Reading the interface of a minibinder against a DUF2141 protein

The starting design is a helical minibinder of 69 residues, set against a DUF2141 domain-containing protein from the Bacteroidota/Chlorobiota group. Every structure here is computed, and each effect reflects a model's assessment of the interface rather than a measurement.

Target: MKRQFLSILFLLFFVGVFSQTHSLTLEIKGCDNSGGNLMIAGFKGAKDFNKKENSAFNKSEKVENSTLKLSFHNIEEGDYAIAIYHDQNLDNKLNLNQIGIPIEGFGFSGNYSIFKRPKFKDCSFTIRNDTTIVINMHYLWN

Starting design: QLLALMIVVIEGRRAVKRGDYEEAQRILDRAARRYGLSEDQYREIESAIQEIDPYGYNPFLNYYYFFNQ

The binder's Leu2, Leu5, Val9, Ile45 and Ala48, from helices 1 and 3, gather around Phe115 on a target loop. Binder Glu44, Ser47 and Glu51 make polar contacts along that loop, which carries Lys116, Arg117 and Lys119. From helix 4, Tyr63, Phe66 and Phe67 cover a hydrophobic patch that includes target Ala83, Phe106 and Phe108.

All mutations are in the binder. Each step is compared with the reference, meaning the best design so far.

Step 1. Would phenylalanine 66 to tyrosine count as an affinity-maturing mutation?

Prediction: No, affinity stays about flat. This helix 4 ring keeps its contacts with target Phe49, Lys52, Ala83 and Phe108, adds Pro118, and hydrogen-bonds to the Phe49 backbone. The new bond may only repay the cost of taking the hydroxyl out of water. The starting design remains the reference.

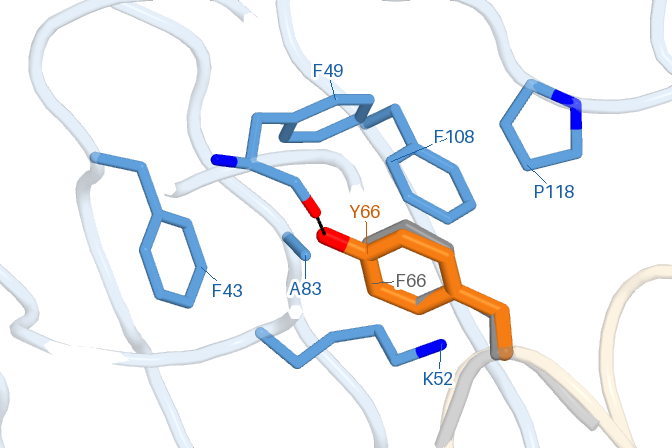
Phenylalanine 66 to tyrosine near target Phe49, Lys52 and Phe108, with the old side chain gray, the new one orange and target residues blue. Here and below, any dashes link polar atoms that lie close in one sampled model; the text goes by what most predictions agree on, which may be fewer bonds.

Step 2. Would a variant with leucine 61 to glutamate and asparagine 62 to tyrosine improve on the reference?

Prediction: Yes, an improvement. Both sit in helix 4, where position 61 has no steady target contact either way. Asn62 touches only target Arg117, whereas Tyr62 lies against Lys116, Arg117 and Pro118. Binder Asp53 gains a salt bridge to Arg117 and Tyr55 meets it too, although Glu51 loses its bond to that residue's backbone. An aromatic ring suits proline and the long stems of basic side chains, making Tyr62 the likelier contributor, though it is not tested alone. Both mutations carry forward.

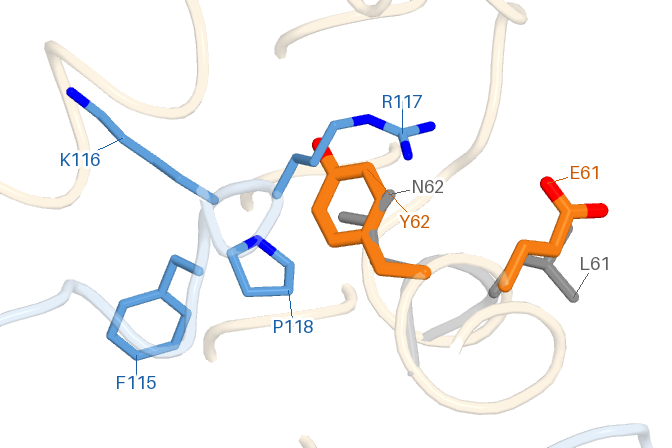
Asparagine 62 to tyrosine and leucine 61 to glutamate, with target Lys116, Arg117 and Pro118.

Step 3. Briefly, what do leucine 2 to asparagine and glutamate 51 to aspartate do to binding?

Prediction: They impair it. In helix 1, Leu2 touches target Ile114, Phe115 and Leu140, while Asn2 retains only Ile114. In the loop after helix 3, Asp51 keeps the glutamate's contact with target Lys116 and salt bridge to Lys119. Binder Arg13 gains a bond to the Phe115 backbone, but Tyr55 leaves Arg117. Either mutation could be responsible, and neither is kept.

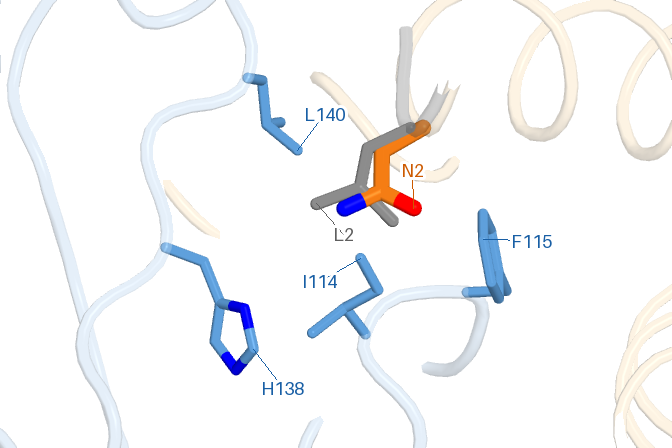
Leucine 2 to asparagine beside target Ile114, Phe115 and Leu140.

Step 4. Are leucine 2 to asparagine, glutamate 51 to aspartate and proline 59 to serine a gain, a loss or a wash?

Prediction: A large loss. Loop residue Pro59 only grazes target Phe115, whereas Ser59 hydrogen-bonds to its backbone, and Asp51 adds a salt bridge to target Arg117. Against that, Asn2 again covers less surface, binder Tyr55 leaves Arg117 and Tyr62 leaves Lys116. The added polar bonds apparently fail to offset the lost packing.

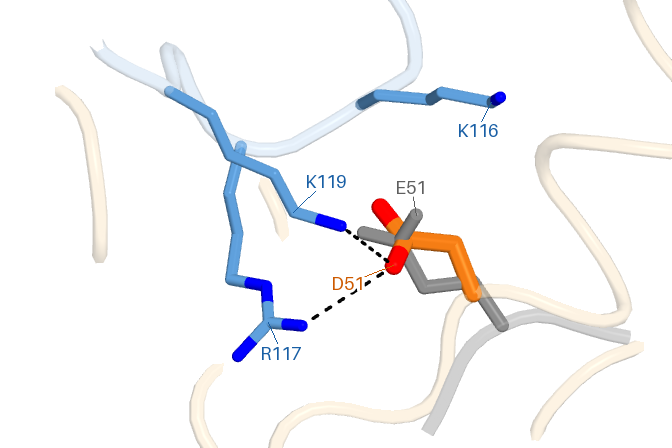
Glutamate 51 to aspartate with target Lys116, Arg117 and Lys119.

Step 5. Would leucine 2 to asparagine, glutamate 46 to arginine and glutamate 51 to aspartate mature affinity?

Prediction: No, they erode it. Position 46, in helix 3, makes no lasting target contact with either charge. The rest resembles step 3: Asn2 gives up target Phe115 and Leu140, Asp51 holds its partners, and binder Tyr55 loses Arg117. The charge reversal offers no rescue.

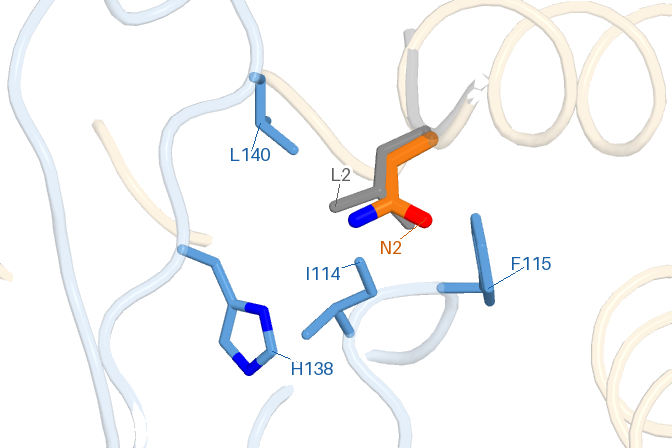
Leucine 2 to asparagine, with target Ile114, Phe115, His138 and Leu140.

Step 6. Would arginine 43 to asparagine with glutamate 51 to aspartate give a better binder than the reference?

Prediction: No, a setback. Helix 3 position 43 has no regular partner on the target before or after. Asp51 still meets target Lys116 and Lys119, and binder Arg13 gains its bond to the Phe115 backbone. The contacts do not explain the decline, but it occurs with Leu2 intact, which casts suspicion on Asp51.

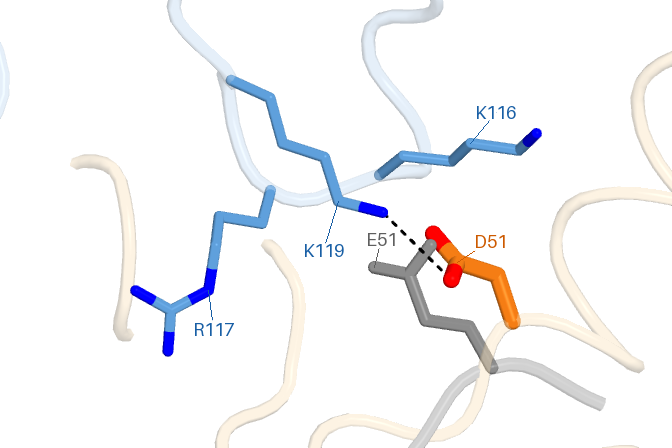
Glutamate 51 to aspartate near target Lys116, Arg117 and Lys119.

Step 7. How do glutamate 46 to arginine and glutamate 51 to aspartate affect binding?

Prediction: They impair it. Arg46 stays clear of the target, and this time Asp51 loses the salt bridge to target Lys119. Binder Tyr55 and Tyr62 let go of Arg117 and Pro118 respectively, although the Arg13 bond appears again. The hold on the basic loop seems looser overall.

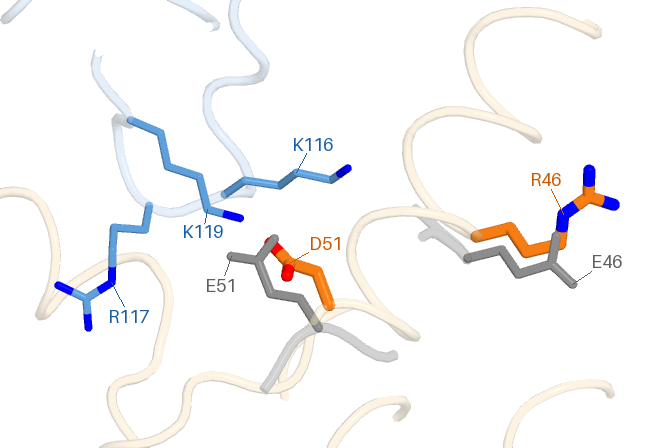
Glutamate 51 to aspartate and glutamate 46 to arginine, with target Lys116, Arg117 and Lys119.

Step 8. Gain, loss or wash for alanine 48 to leucine with tyrosine 57 to phenylalanine?

Prediction: A large loss. The model cannot place this variant reliably, so its contacts are unknown. In the reference, Ala48 of helix 3 fits against target Phe115 and Lys116, while loop residue Tyr57 merely brushes Arg117. Crowding by leucine is a plausible cause, but the two mutations are not separated.

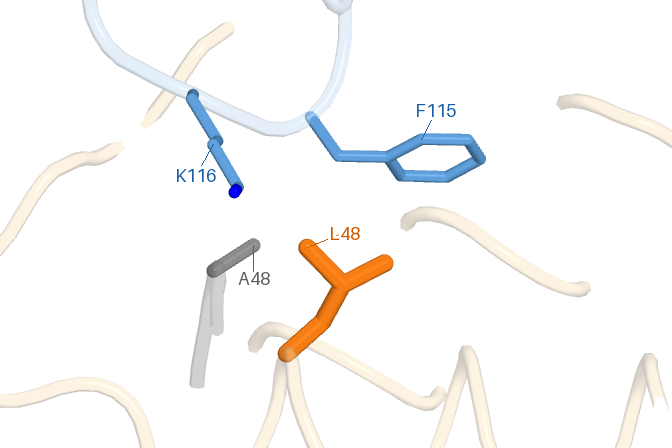
Alanine 48 to leucine beside target Phe115 and Lys116.

Step 9. Do glutamate 44 to asparagine, tyrosine 57 to phenylalanine and tyrosine 62 to phenylalanine mature affinity?

Prediction: No, they erode it. Asn44, in helix 3, preserves the hydrogen bond to target Ser113 but lacks the glutamate's packing against Ser113 and Phe115. Phe57 loses its faint contact with target Arg117, and Phe62 keeps Arg117 and Pro118 but drops Lys116. Each trims the interface, so the cost may be shared.

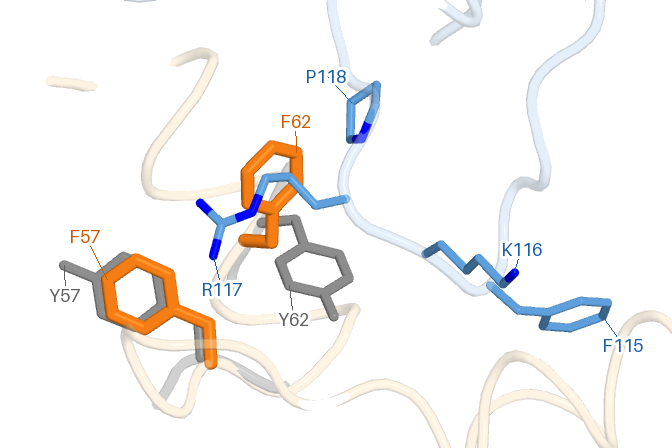
Tyrosines 62 and 57 to phenylalanine, with target Phe115, Lys116, Arg117 and Pro118.

Step 10. Would swapping the reference for a variant with only glutamate 51 to aspartate be an improvement?

Prediction: No, a setback. Aspartate keeps the contact with target Lys116 and the salt bridge to Lys119, and binder Arg13 gains its bond to the Phe115 backbone, so the contacts show no obvious defect. Perhaps an acid shorter by one methylene reaches its partners only in a less favorable geometry. This mutation alone could account for some of the earlier losses that include it.

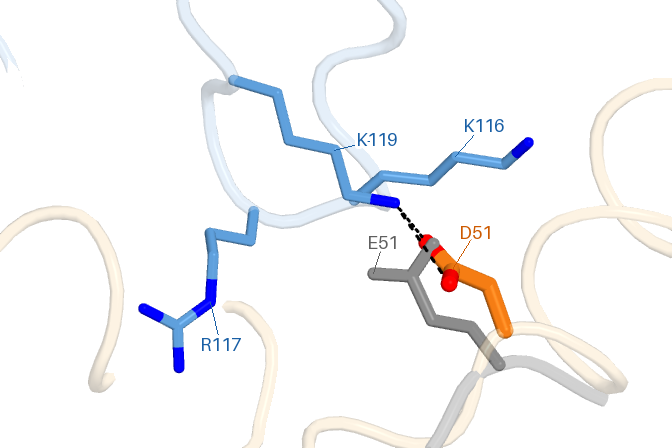
Glutamate 51 to aspartate, shown with target Lys116, Arg117 and Lys119.

Step 11. Briefly, what does aspartate 53 to asparagine do to binding?

Prediction: It impairs it severely. Loop residue Asp53 forms a salt bridge with target Arg117, whereas the similarly sized but neutral Asn53 has no steady contact. Binder Tyr63 also loses target Pro118. The charge probably helps hold the two loops together in this reference.

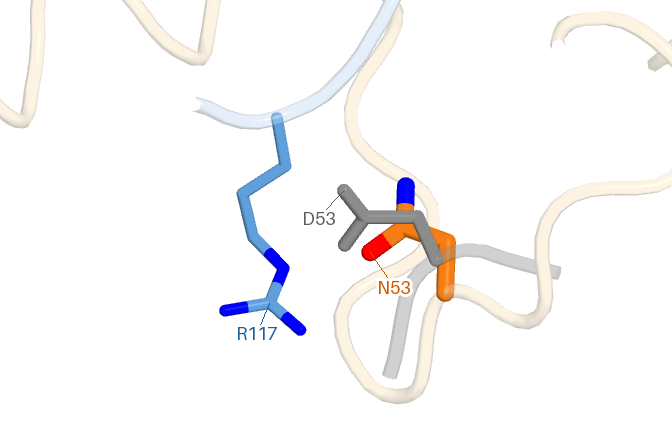
Aspartate 53 to asparagine near target Arg117.

Step 12. Are leucine 2 to asparagine, tyrosine 55 to asparagine and proline 59 to serine a gain, a loss or a wash?

Prediction: A gain. Asn2 again keeps only target Ile114, and loop residue Asn55 gives up Arg117. Ser59, however, now hydrogen-bonds to the backbone of target Ile99 and Gly100. Binder Met6 and Ile10 settle against Ile101, and Arg13 bonds to the Phe115 backbone. These gains appear to outweigh losing the Asp53 salt bridge and the contacts of binder Phe60 with target Pro102 and Leu140.

Asn2 and Ser59 also appear in the large loss of step 4, where the serine finds a different partner, so their value seems to depend on context. All three mutations carry forward, with no single one earning the credit.

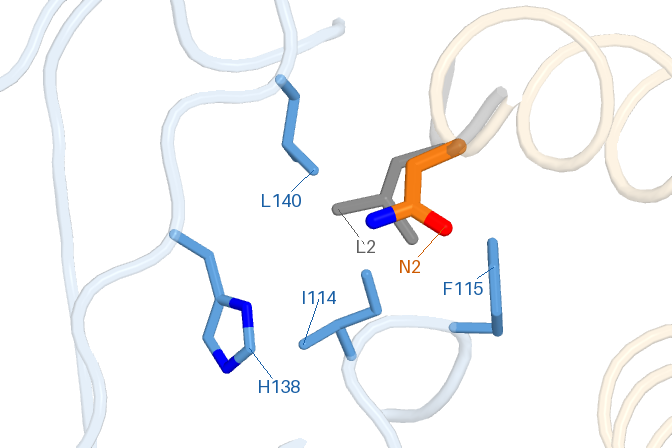
Leucine 2 to asparagine near target Ile114, Phe115 and Leu140.

Step 13. Is glutamate 51 to aspartate affinity-maturing in this new reference?

Prediction: No, it erodes affinity sharply. Glu51 now rests along target Lys116 and Arg117 and bonds to the Arg117 backbone. Asp51 keeps that bond and adds salt bridges to Arg117 and Lys119, but it loses the packing against Arg117, and binder Tyr62 loses its own bond to that backbone. As in step 10, reach may matter more than charge pairing alone.

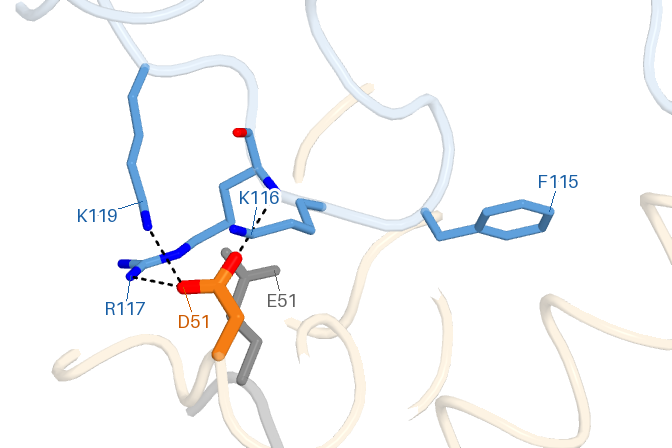
Glutamate 51 to aspartate with target Phe115, Lys116, Arg117 and Lys119.

Step 14. Would proline 54 to glutamine with tyrosine 64 to tryptophan improve on the reference?

Prediction: No, a major setback. Loop residue Pro54 rests against target Arg117, which Gln54 hardly reaches. In helix 4, Trp64 meets target Leu96 just as tyrosine does. Binder Ser59 loses its hold on Ile99 and Gly100. Removing a rigid proline may loosen the loop, or the larger ring may displace it.

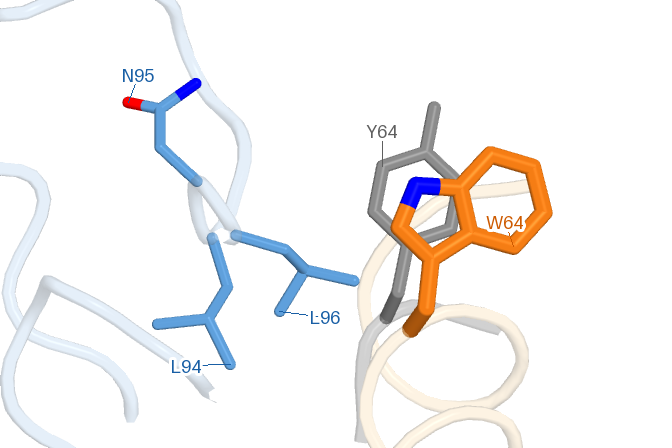
Tyrosine 64 to tryptophan beside target Leu94, Asn95 and Leu96.

Step 15. What do glutamate 51 to tyrosine, glutamate 61 to glutamine and phenylalanine 67 to methionine do to binding?

Prediction: They impair it severely. No trustworthy bound arrangement emerges, so only the old contacts offer clues. Glu51 holds the target's basic loop, Glu61 by now touches target Leu96, and Phe67 fills a site formed by target Ala83, Ile84, Tyr85, Leu94, Phe106 and Phe108. Flexible methionine may fill that site poorly, but two acids disappear as well, leaving the cause unresolved.

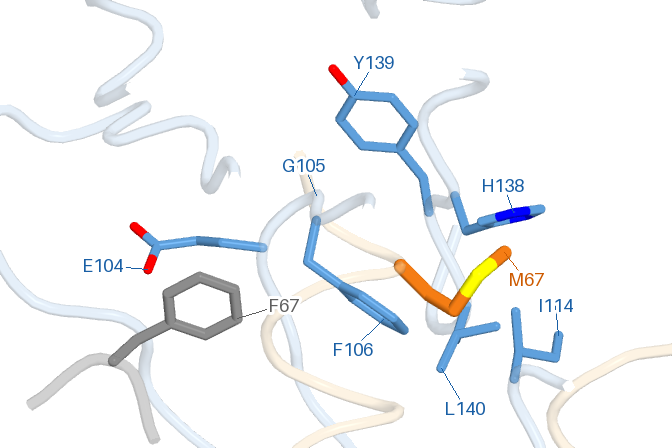
Phenylalanine 67 to methionine, with the variant laid onto the earlier design's pose and target Phe106, Ile114 and Leu140 drawn.

Step 16. Gain, loss or wash for valine 9 to tyrosine with glutamate 51 to aspartate?

Prediction: A large loss. Tyr9 still touches target Phe115, but its helix 1 neighbors Asn2, Leu3 and Leu5 lose Ile114, Ile101 and Phe115 respectively. Asp51 has no steady contact, and binder Ser59 gains contacts with target Ile114, Phe115 and Lys116. The bulky ring may wedge helix 1 away, though Asp51 alone already causes a large predicted loss.

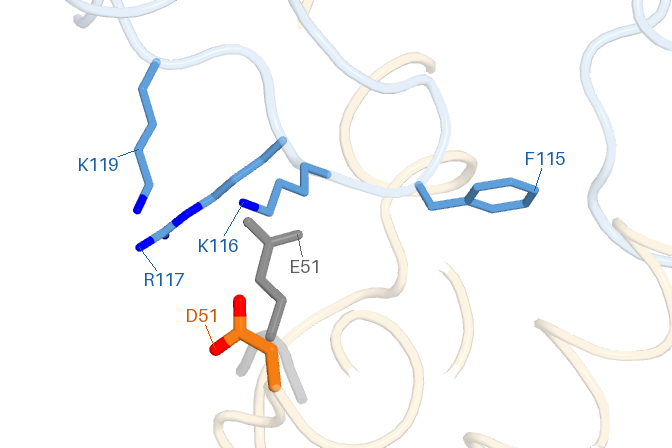
Glutamate 51 to aspartate near target Phe115, Lys116, Arg117 and Lys119.

Step 17. Would phenylalanine 60 to tryptophan with phenylalanine 66 to tyrosine mature affinity?

Prediction: No, they erode it sharply. Loop residue Phe60 touches target Phe115 and makes a backbone hydrogen bond with Gly100. Trp60 loses both and lies against Gly100, Ile101 and Pro102, while binder Met6 and Ile10 lose Ile101 and Arg13 loses its bond to Phe115. Tyr66 again bonds to the target Phe49 backbone but drops Pro118, and a few new contacts elsewhere do not compensate. Because Tyr66 is neutral in step 1, tryptophan is the likelier culprit, though the background differs.

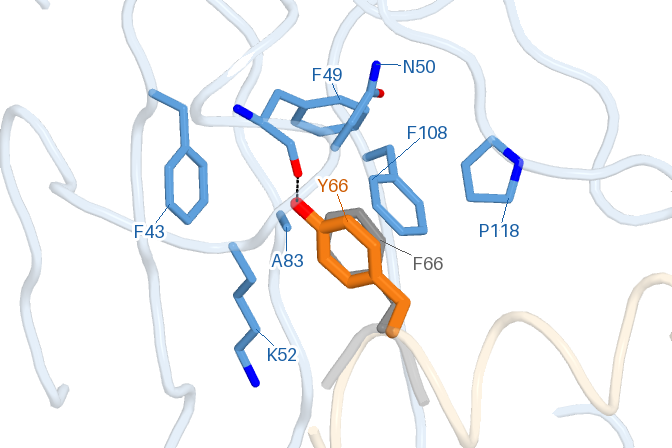
Phenylalanine 66 to tyrosine with target Phe49, Lys52, Ala83 and Phe108.

Step 18. Would a variant with asparagine 58 to aspartate improve on the reference?

Prediction: Yes, an improvement. Neither side chain at this loop position makes steady contact with the target, so the contacts give no explanation. Aspartate might stabilize the binder's loop or favor the positively charged target surface from a distance. The mutation is kept.

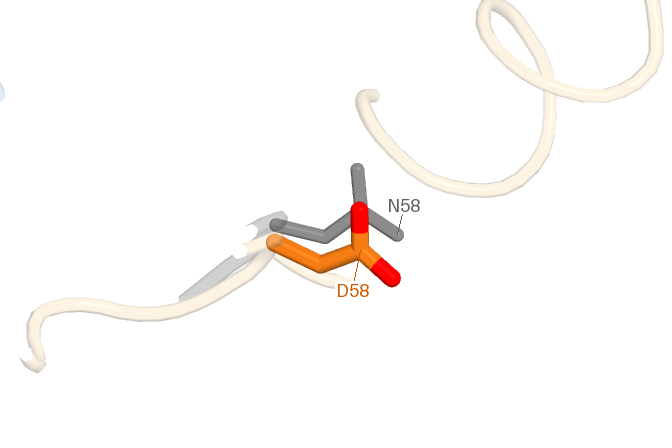
Asparagine 58 to aspartate, with no target residue close enough to be drawn.

That variant is the best design overall, combining Asn2, Asn55, Asp58, Ser59, Glu61 and Tyr62. Its interface is modelled with confidence and is predicted to be far better than that of the starting design.

Final design: QNLALMIVVIEGRRAVKRGDYEEAQRILDRAARRYGLSEDQYREIESAIQEIDPNGYDSFEYYYYFFNQ

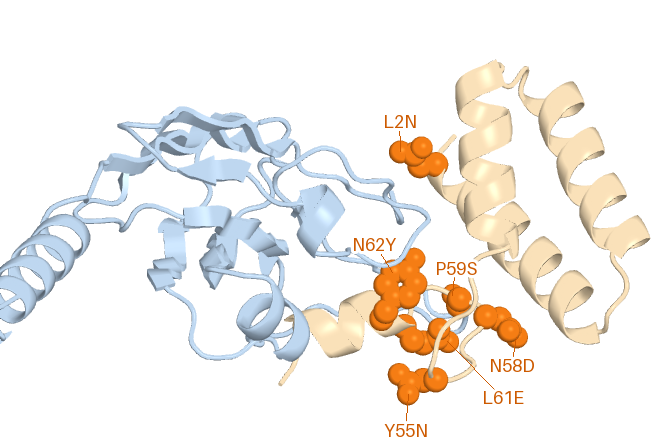
The whole final complex, with the target pale blue, the binder pale orange and side chains that differ from the start as orange spheres.

The predictions favor a binder that surrounds target Phe115 with aliphatic side chains at positions 5, 6, 9, 45 and 48, and covers target Ile101 with Leu3, Met6 and Ile10. On the hydrophobic patch they favor aromatic rings at binder positions 63, 66 and 67, with phenylalanine and tyrosine about equal at 66 where tested alone.

Along the target's basic loop, the preferred binder has a full-length glutamate at 51 and a tyrosine at 62 that both packs and bonds to the backbone, supported by Arg13, Glu44 and Ser47. Its own loop does best with Asp53, Pro54 and Asp58, and with Ser59 and Phe60 holding the target backbone around Gly100.

The clearest mutations to avoid are shortening Glu51 and neutralizing Asp53, although the latter is tested only while its salt bridge is present. Extra bulk at binder positions 9, 48, 60 and 64, and replacement of Phe67, appear only in combinations that fare badly, so these are weaker warnings. Added hydrogen bonds or salt bridges do not by themselves ensure better predicted binding, especially when packing is lost nearby.